The site on this J domain-containing protein mixes exposed nonpolar side chains with charged residues and accessible backbone groups, spread over helices and short loops. A binder has to cover the nonpolar surface without leaving buried polar groups short of partners. The structures and binding outcomes described here all come from a predictive model, and none is measured.

Target sequence: MCEAEGKDLYAVLGASSSDSAQQLRHRYQQLVLQYHPDRVRGQGSSESAVKKFLELDAAWRILRDESSRRQYDMQLRERQLKQDWPVDSTVCLEDMSWDEGENVFTFSCRCGGAFIEKQRGVVVCCDTCSLSLYLVKKGI

Starting 68-residue minibinder: QSREERRERYRRRYREARKEYNELKKLLEKLDEDGDDDEEYDKLMDKFVKIQLYMLKLFLEEERRLRQ

The binder presents two helices. The first runs past target Leu33, His36 and Asp38, while the second covers target Val32, Pro37 and Phe53. Each mutant is compared with the parent sequence, meaning the best design up to that point.

The first replacement, Y10F, alters a first-helix tyrosine that only grazes target Arg41. The mutant comes out ahead in the prediction and becomes the parent sequence. The phenylalanine has no persistent partner, so direct contact does not explain the gain, although binder Gln52 acquires a hydrogen bond to the target Val32 backbone.

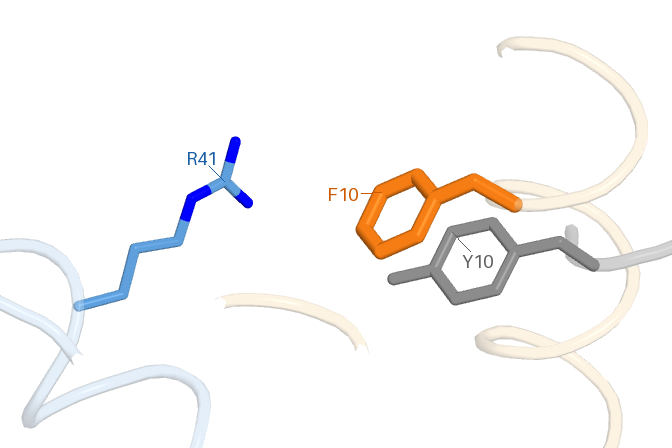
Y10F beside target Arg41, with the old side chain in gray, the new one in orange and the target in blue. In every panel, a dashed line is a polar contact in that particular model; a bond that most other predictions lack is treated as absent in the text.

L60K replaces a second-helix leucine resting against target Ser46 and Glu47. The prediction is essentially unchanged, and leucine stays. Lysine touches target Glu47 without forming a salt bridge, which may be why its charge adds nothing.

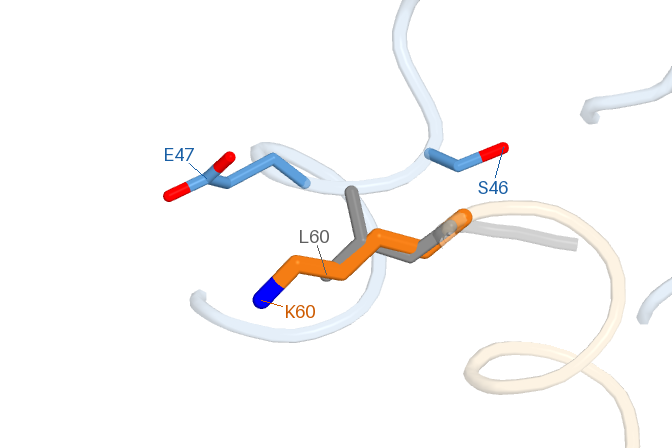
L60K with target Ser46 and Glu47.

Y14L, V49I and L56F come together. Binder Tyr14 hydrogen-bonds to target Asp38, binder Val49 touches target Val32 and Phe53, and binder Leu56 sits among target Tyr35, Pro37, Ala49, Val50 and Phe53. The result is a large predicted loss. The new leucine loses hold of the target, the isoleucine adds target Tyr28, and the phenylalanine trades target Tyr35 for Val40. Either the missing hydrogen bond or the added bulk could be responsible.

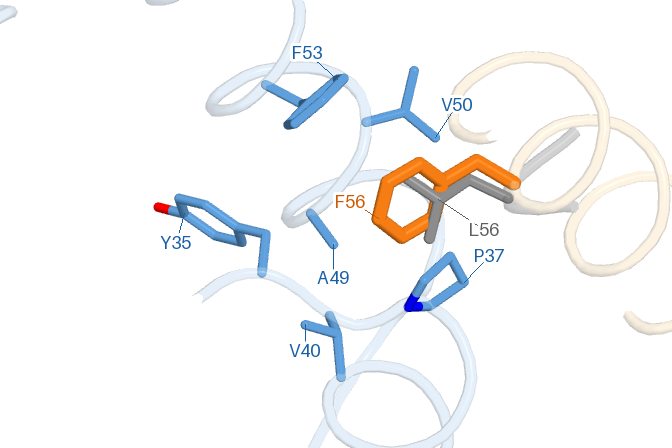
L56F among target Tyr35, Pro37, Val40 and Phe53.

R18K changes the first-helix arginine that forms a salt bridge with target Asp38. This mutant is predicted to be level with the parent sequence and is not adopted. Lysine makes the same bridge, suggesting that either cation serves.

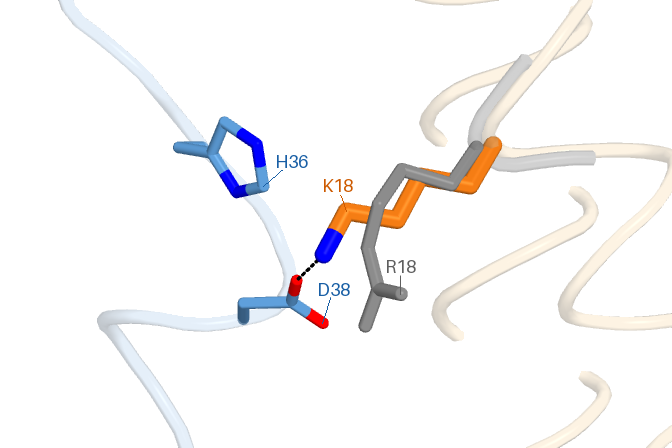
R18K near target His36 and Asp38.

Late in the second helix, E63S shortens a glutamate that hydrogen-bonds to the side chain and backbone of target Ser46. It comes out behind in the prediction. Serine appears too short to reach, and the neighboring salt bridge from binder Arg64 to target Glu47 also disappears.

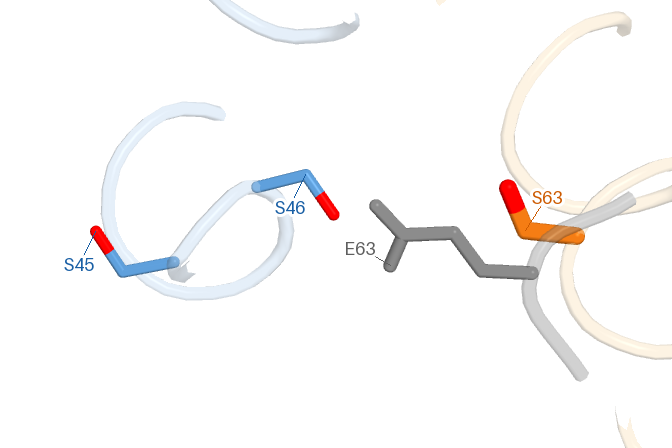
E63S with target Ser45 and Ser46.

L56W replaces the leucine lodged between target Tyr35, Pro37, Ala49, Val50 and Phe53. A predicted loss follows. Tryptophan touches more of the target and bonds to the target Tyr35 backbone, but binder Tyr21 loses its own bond there, and binder Gln52 and Met55 leave target Pro37. The large ring probably displaces its neighbors.

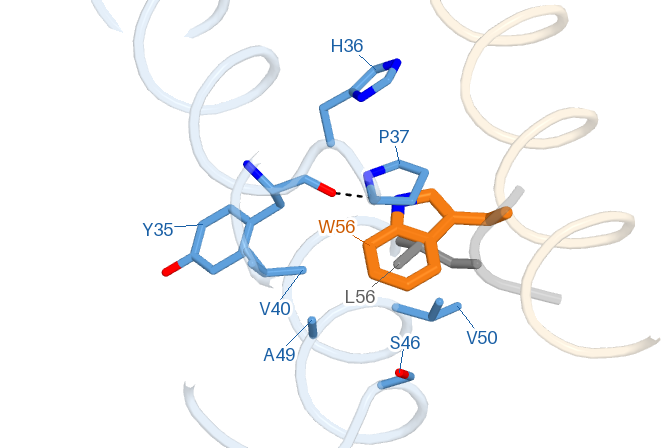
L56W among target Tyr35, His36, Pro37 and Val50.

L56N puts an amide into the same largely nonpolar hollow. The prediction places it behind the parent sequence. Asparagine hydrogen-bonds to target Tyr35 but gives up target Pro37, Ala49 and Phe53, and the bond seemingly fails to repay that lost burial.

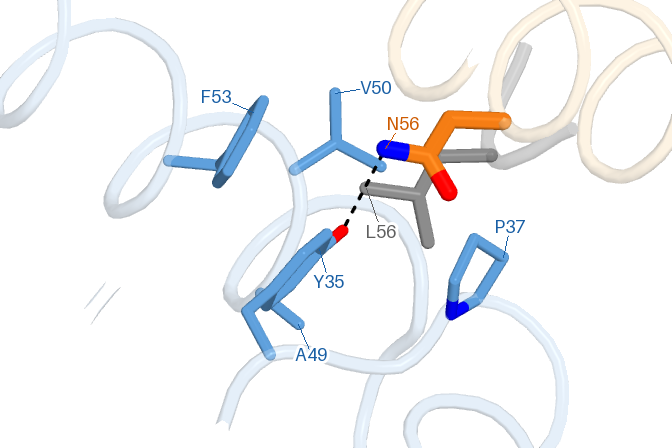
L56N with target Tyr35, Pro37, Val50 and Phe53.

The next mutant combines Y14N, M45T and V49R. The original tyrosine bonds to target Asp38, the methionine lies across target Gln29, Val32 and Leu33, and the valine meets target Val32 and Phe53. It falls far behind in the prediction. No reliable binding arrangement emerges, so new contacts cannot be assigned. Placing polar and charged groups over a nonpolar patch is one plausible cause.

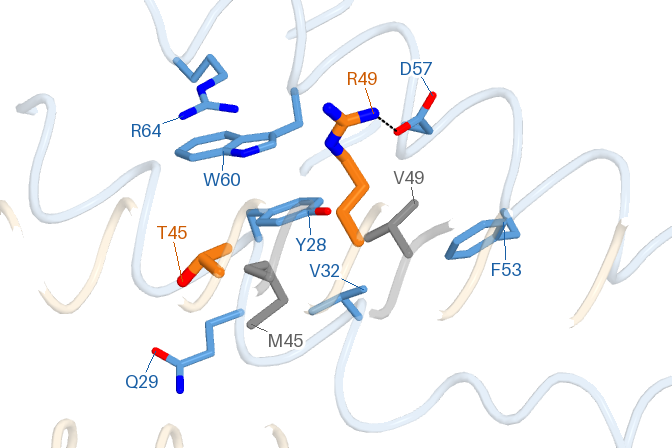
V49R and M45T with target Tyr28, Val32, Phe53 and Asp57.

V49W, L53I and L56I alter three second-helix residues that all touch target Phe53 and together span target Val32 to Leu54. The predicted loss is large. Tryptophan leaves target Val32 and hydrogen-bonds to target Asp57, binder Ile53 loses target Leu54, and binder Ile56 loses target Pro37 and Ala49. All three remain hydrophobic, which points to poor shape matching, though no single replacement can be blamed.

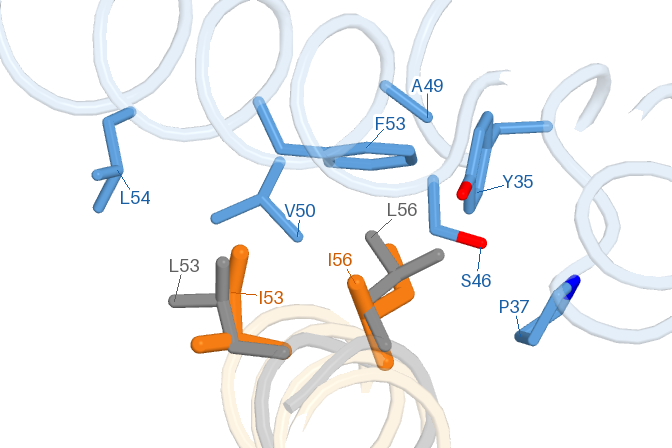
L56I and L53I with target Tyr35, Val50, Phe53 and Leu54.

Q52Y replaces a central glutamine that bonds to the backbone of target Val32 and Tyr35 and touches target Pro37 and Phe53. The mutant comes out far behind in the prediction. Tyrosine keeps only the bond to target Tyr35, and binder Leu56 loses target Tyr35 and Pro37. The ring likely crowds this part of the interface.

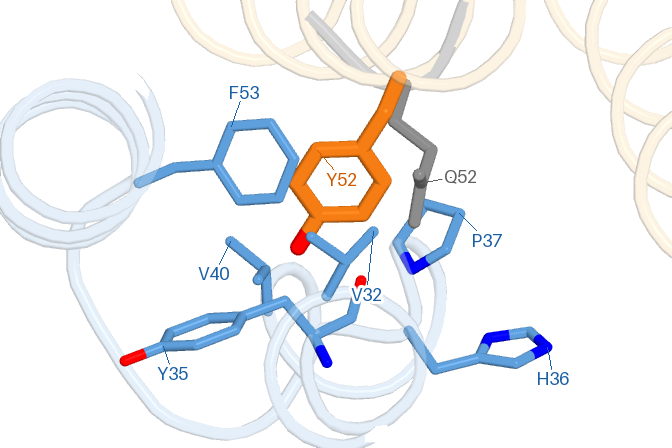
Q52Y among target Val32, Tyr35, Pro37 and Phe53.

Early in the second helix, D42Y removes an aspartate paired with target Arg25. This brings a predicted loss. Tyrosine lies against target Arg25 and Trp60, but aromatic contact appears to be a poor substitute for a salt bridge at this basic edge.

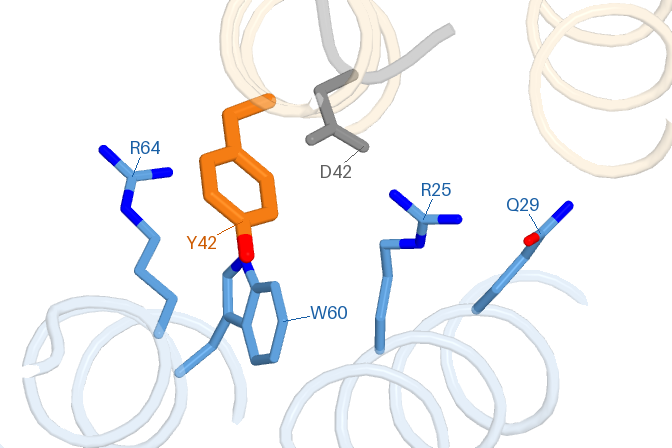
D42Y with target Arg25, Gln29, Trp60 and Arg64.

L28Y enlarges a first-helix leucine in marginal contact with target Leu33. In the prediction, it trails the parent sequence. The tyrosine meets target Leu33 and hydrogen-bonds to target Gln29, yet binder Tyr21 and Leu56 lose contacts with target Tyr35. The local additions may come at the expense of the central fit.

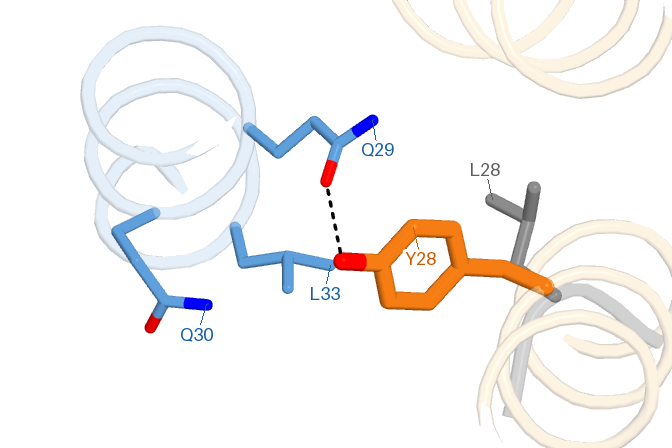
L28Y near target Gln29, Gln30 and Leu33.

E29Y changes the adjacent glutamate, which has no lasting contact with the target. The result is a predicted gain, and the replacement joins Y10F in the parent sequence. The ring settles on target Leu33, while binder Lys25 gains a bond to that residue's backbone. Covering an exposed leucine is a likely source of the benefit.

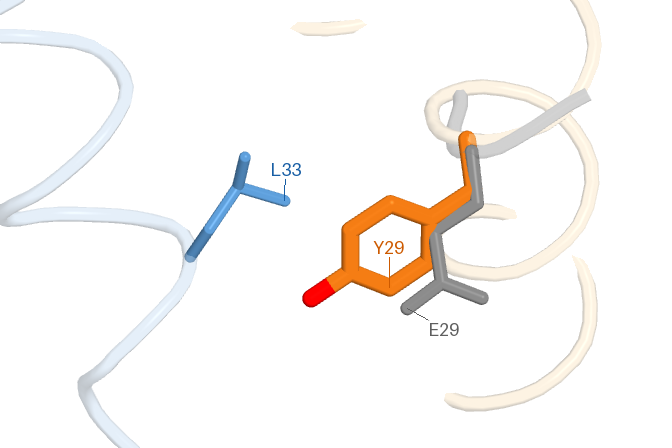
E29Y beside target Leu33.

R18S, L28V and Q52K alter, respectively, the salt bridge to target Asp38, the glancing contact with target Leu33, and the glutamine bonded to the target Val32 backbone. Together they produce a large predicted loss. Serine loses the bridge, valine rests on target Leu33, and lysine bonds to the backbone of target Val32 and Tyr35. The missing ion pair and a partly buried charge are both possible costs.

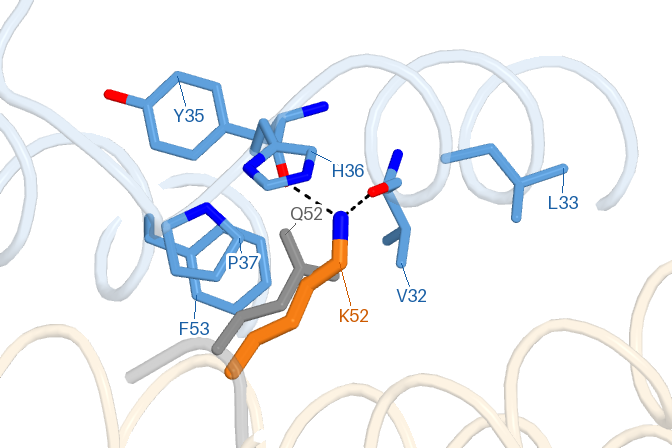
Q52K among target Val32, Tyr35, Pro37 and Phe53.

R18S is next combined with F48A and K57M. Besides the arginine paired with target Asp38, this replaces a phenylalanine covering target Val32 and Leu33 and a lysine touching target Val50. The prediction puts the mutant far behind. None of the new side chains holds a contact, so the loss may be cumulative.

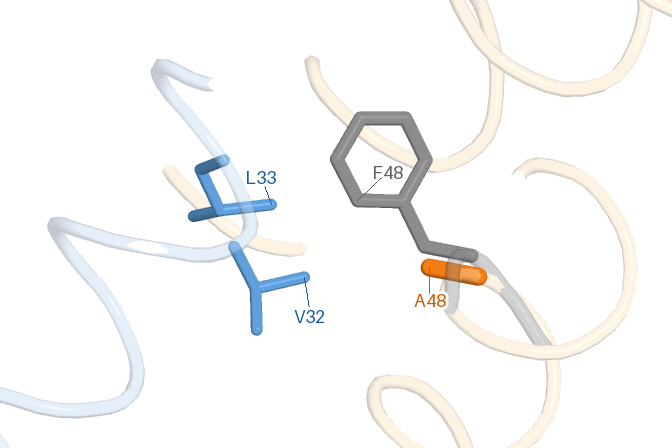
F48A with target Val32 and Leu33.

M45N replaces the second-helix methionine spanning target Gln29, Val32 and Leu33. A large predicted loss results. Asparagine instead hydrogen-bonds to target Tyr28, and binder Tyr21 and Lys25 lose their bonds to the target backbone. With these neighbors, the new polar contact apparently cannot offset what is given up.

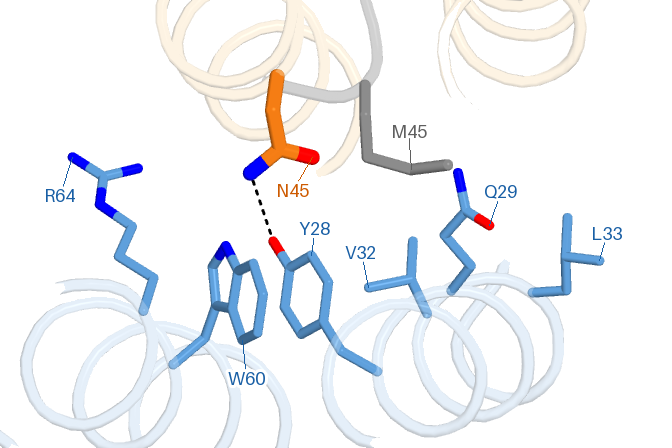
M45N with target Tyr28, Gln29, Val32 and Leu33.

Another mutant joins M45N with V49A and F59I. Along with that methionine, it replaces the valine on target Val32 and Phe53 and a phenylalanine on target Pro37, Val40 and Arg41. It comes out ahead in the prediction, and all three replacements enter the parent sequence. Asparagine again bonds to target Tyr28, alanine retains target Phe53, and isoleucine touches target Pro37, Arg41 and Ser46. Since M45N alone is costly, one or both companions must reverse the outcome. Smaller side chains may let the helix settle into a position that suits the asparagine.

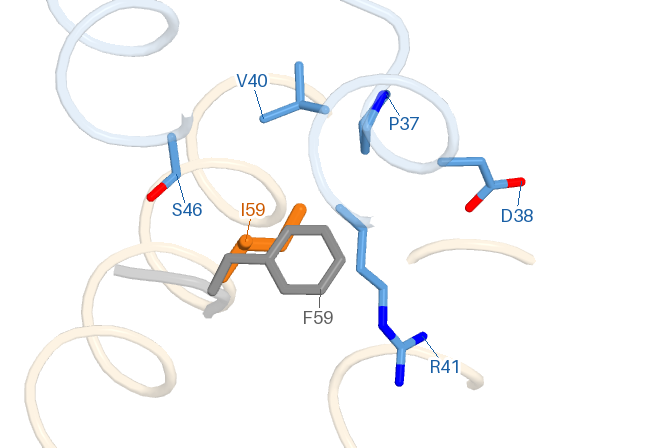
F59I among target Pro37, Val40, Arg41 and Ser46.

Q52H revisits the glutamine bonded to the backbone of target Val32 and Tyr35. The prediction hardly moves, and glutamine is retained. Histidine keeps the bond to target Tyr35 and touches target Val32, Pro37 and Phe53. Like tyrosine, it lacks the bond to target Val32, which supports size as the reason for the earlier Q52Y loss.

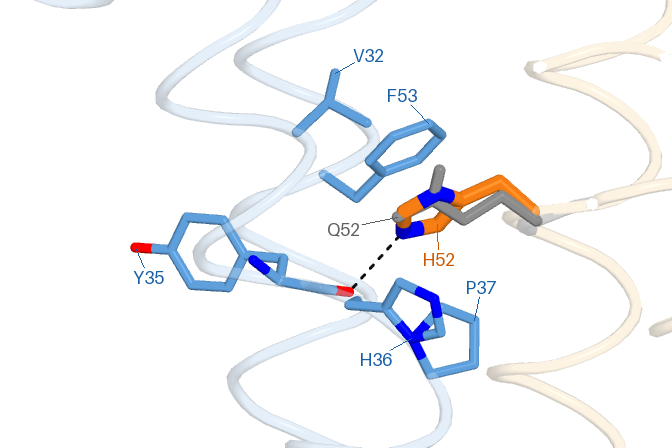
Q52H with target Val32, Tyr35, Pro37 and Phe53.

M55A trims a second-helix methionine lying against target Pro37. The outcome is a predicted loss. Alanine still touches the proline, but binder Leu56 no longer does, suggesting that the longer side chain supports the surrounding packing.

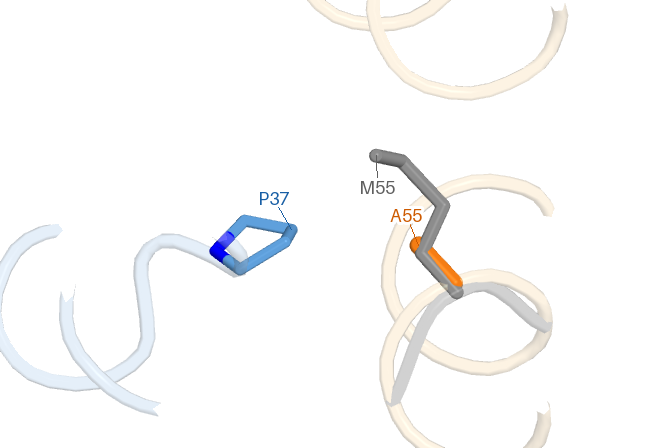
M55A beside target Pro37.

The best design carries Y10F, E29Y, M45N, V49A and F59I. It comes out far ahead of the starting design in the prediction, and its interface is modelled with confidence.

Final sequence: QSREERRERFRRRYREARKEYNELKKLLYKLDEDGDDDEEYDKLNDKFAKIQLYMLKLILEEERRLRQ

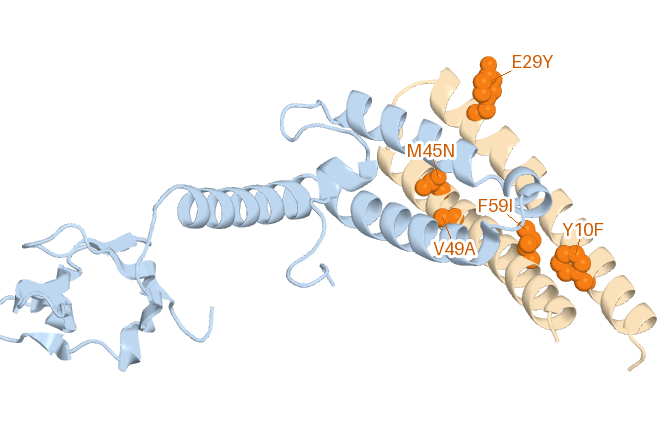
The final complex, with the target in pale blue, the binder in pale orange and side chains that differ from the start as orange spheres.

The predictions favor a closely fitted, mostly nonpolar center over target Pro37 and Phe53. On the binder, this means leucine at 56, methionine rather than alanine at 55, and glutamine or histidine at 52 to bond with the target backbone. Binder Asn45, Ala49 and Ile59 are favored as a set. Binder Phe10 and Tyr29 each bring a predicted gain, although the tyrosine's contact with target Leu33 does not persist in the final model.

Around that center, the predictions favor complementary polar groups: binder Tyr14 and a cation at 18 facing target Asp38, binder Asp42 near target Arg25 and Arg64, and binder Glu63 reaching target Ser46. They disfavor large aromatic rings at binder positions 28, 42, 52 and 56, a small polar residue at 56, and asparagine at 45 on its own. Extra contacts made by one side chain tend to bring no predicted benefit when its neighbors lose theirs.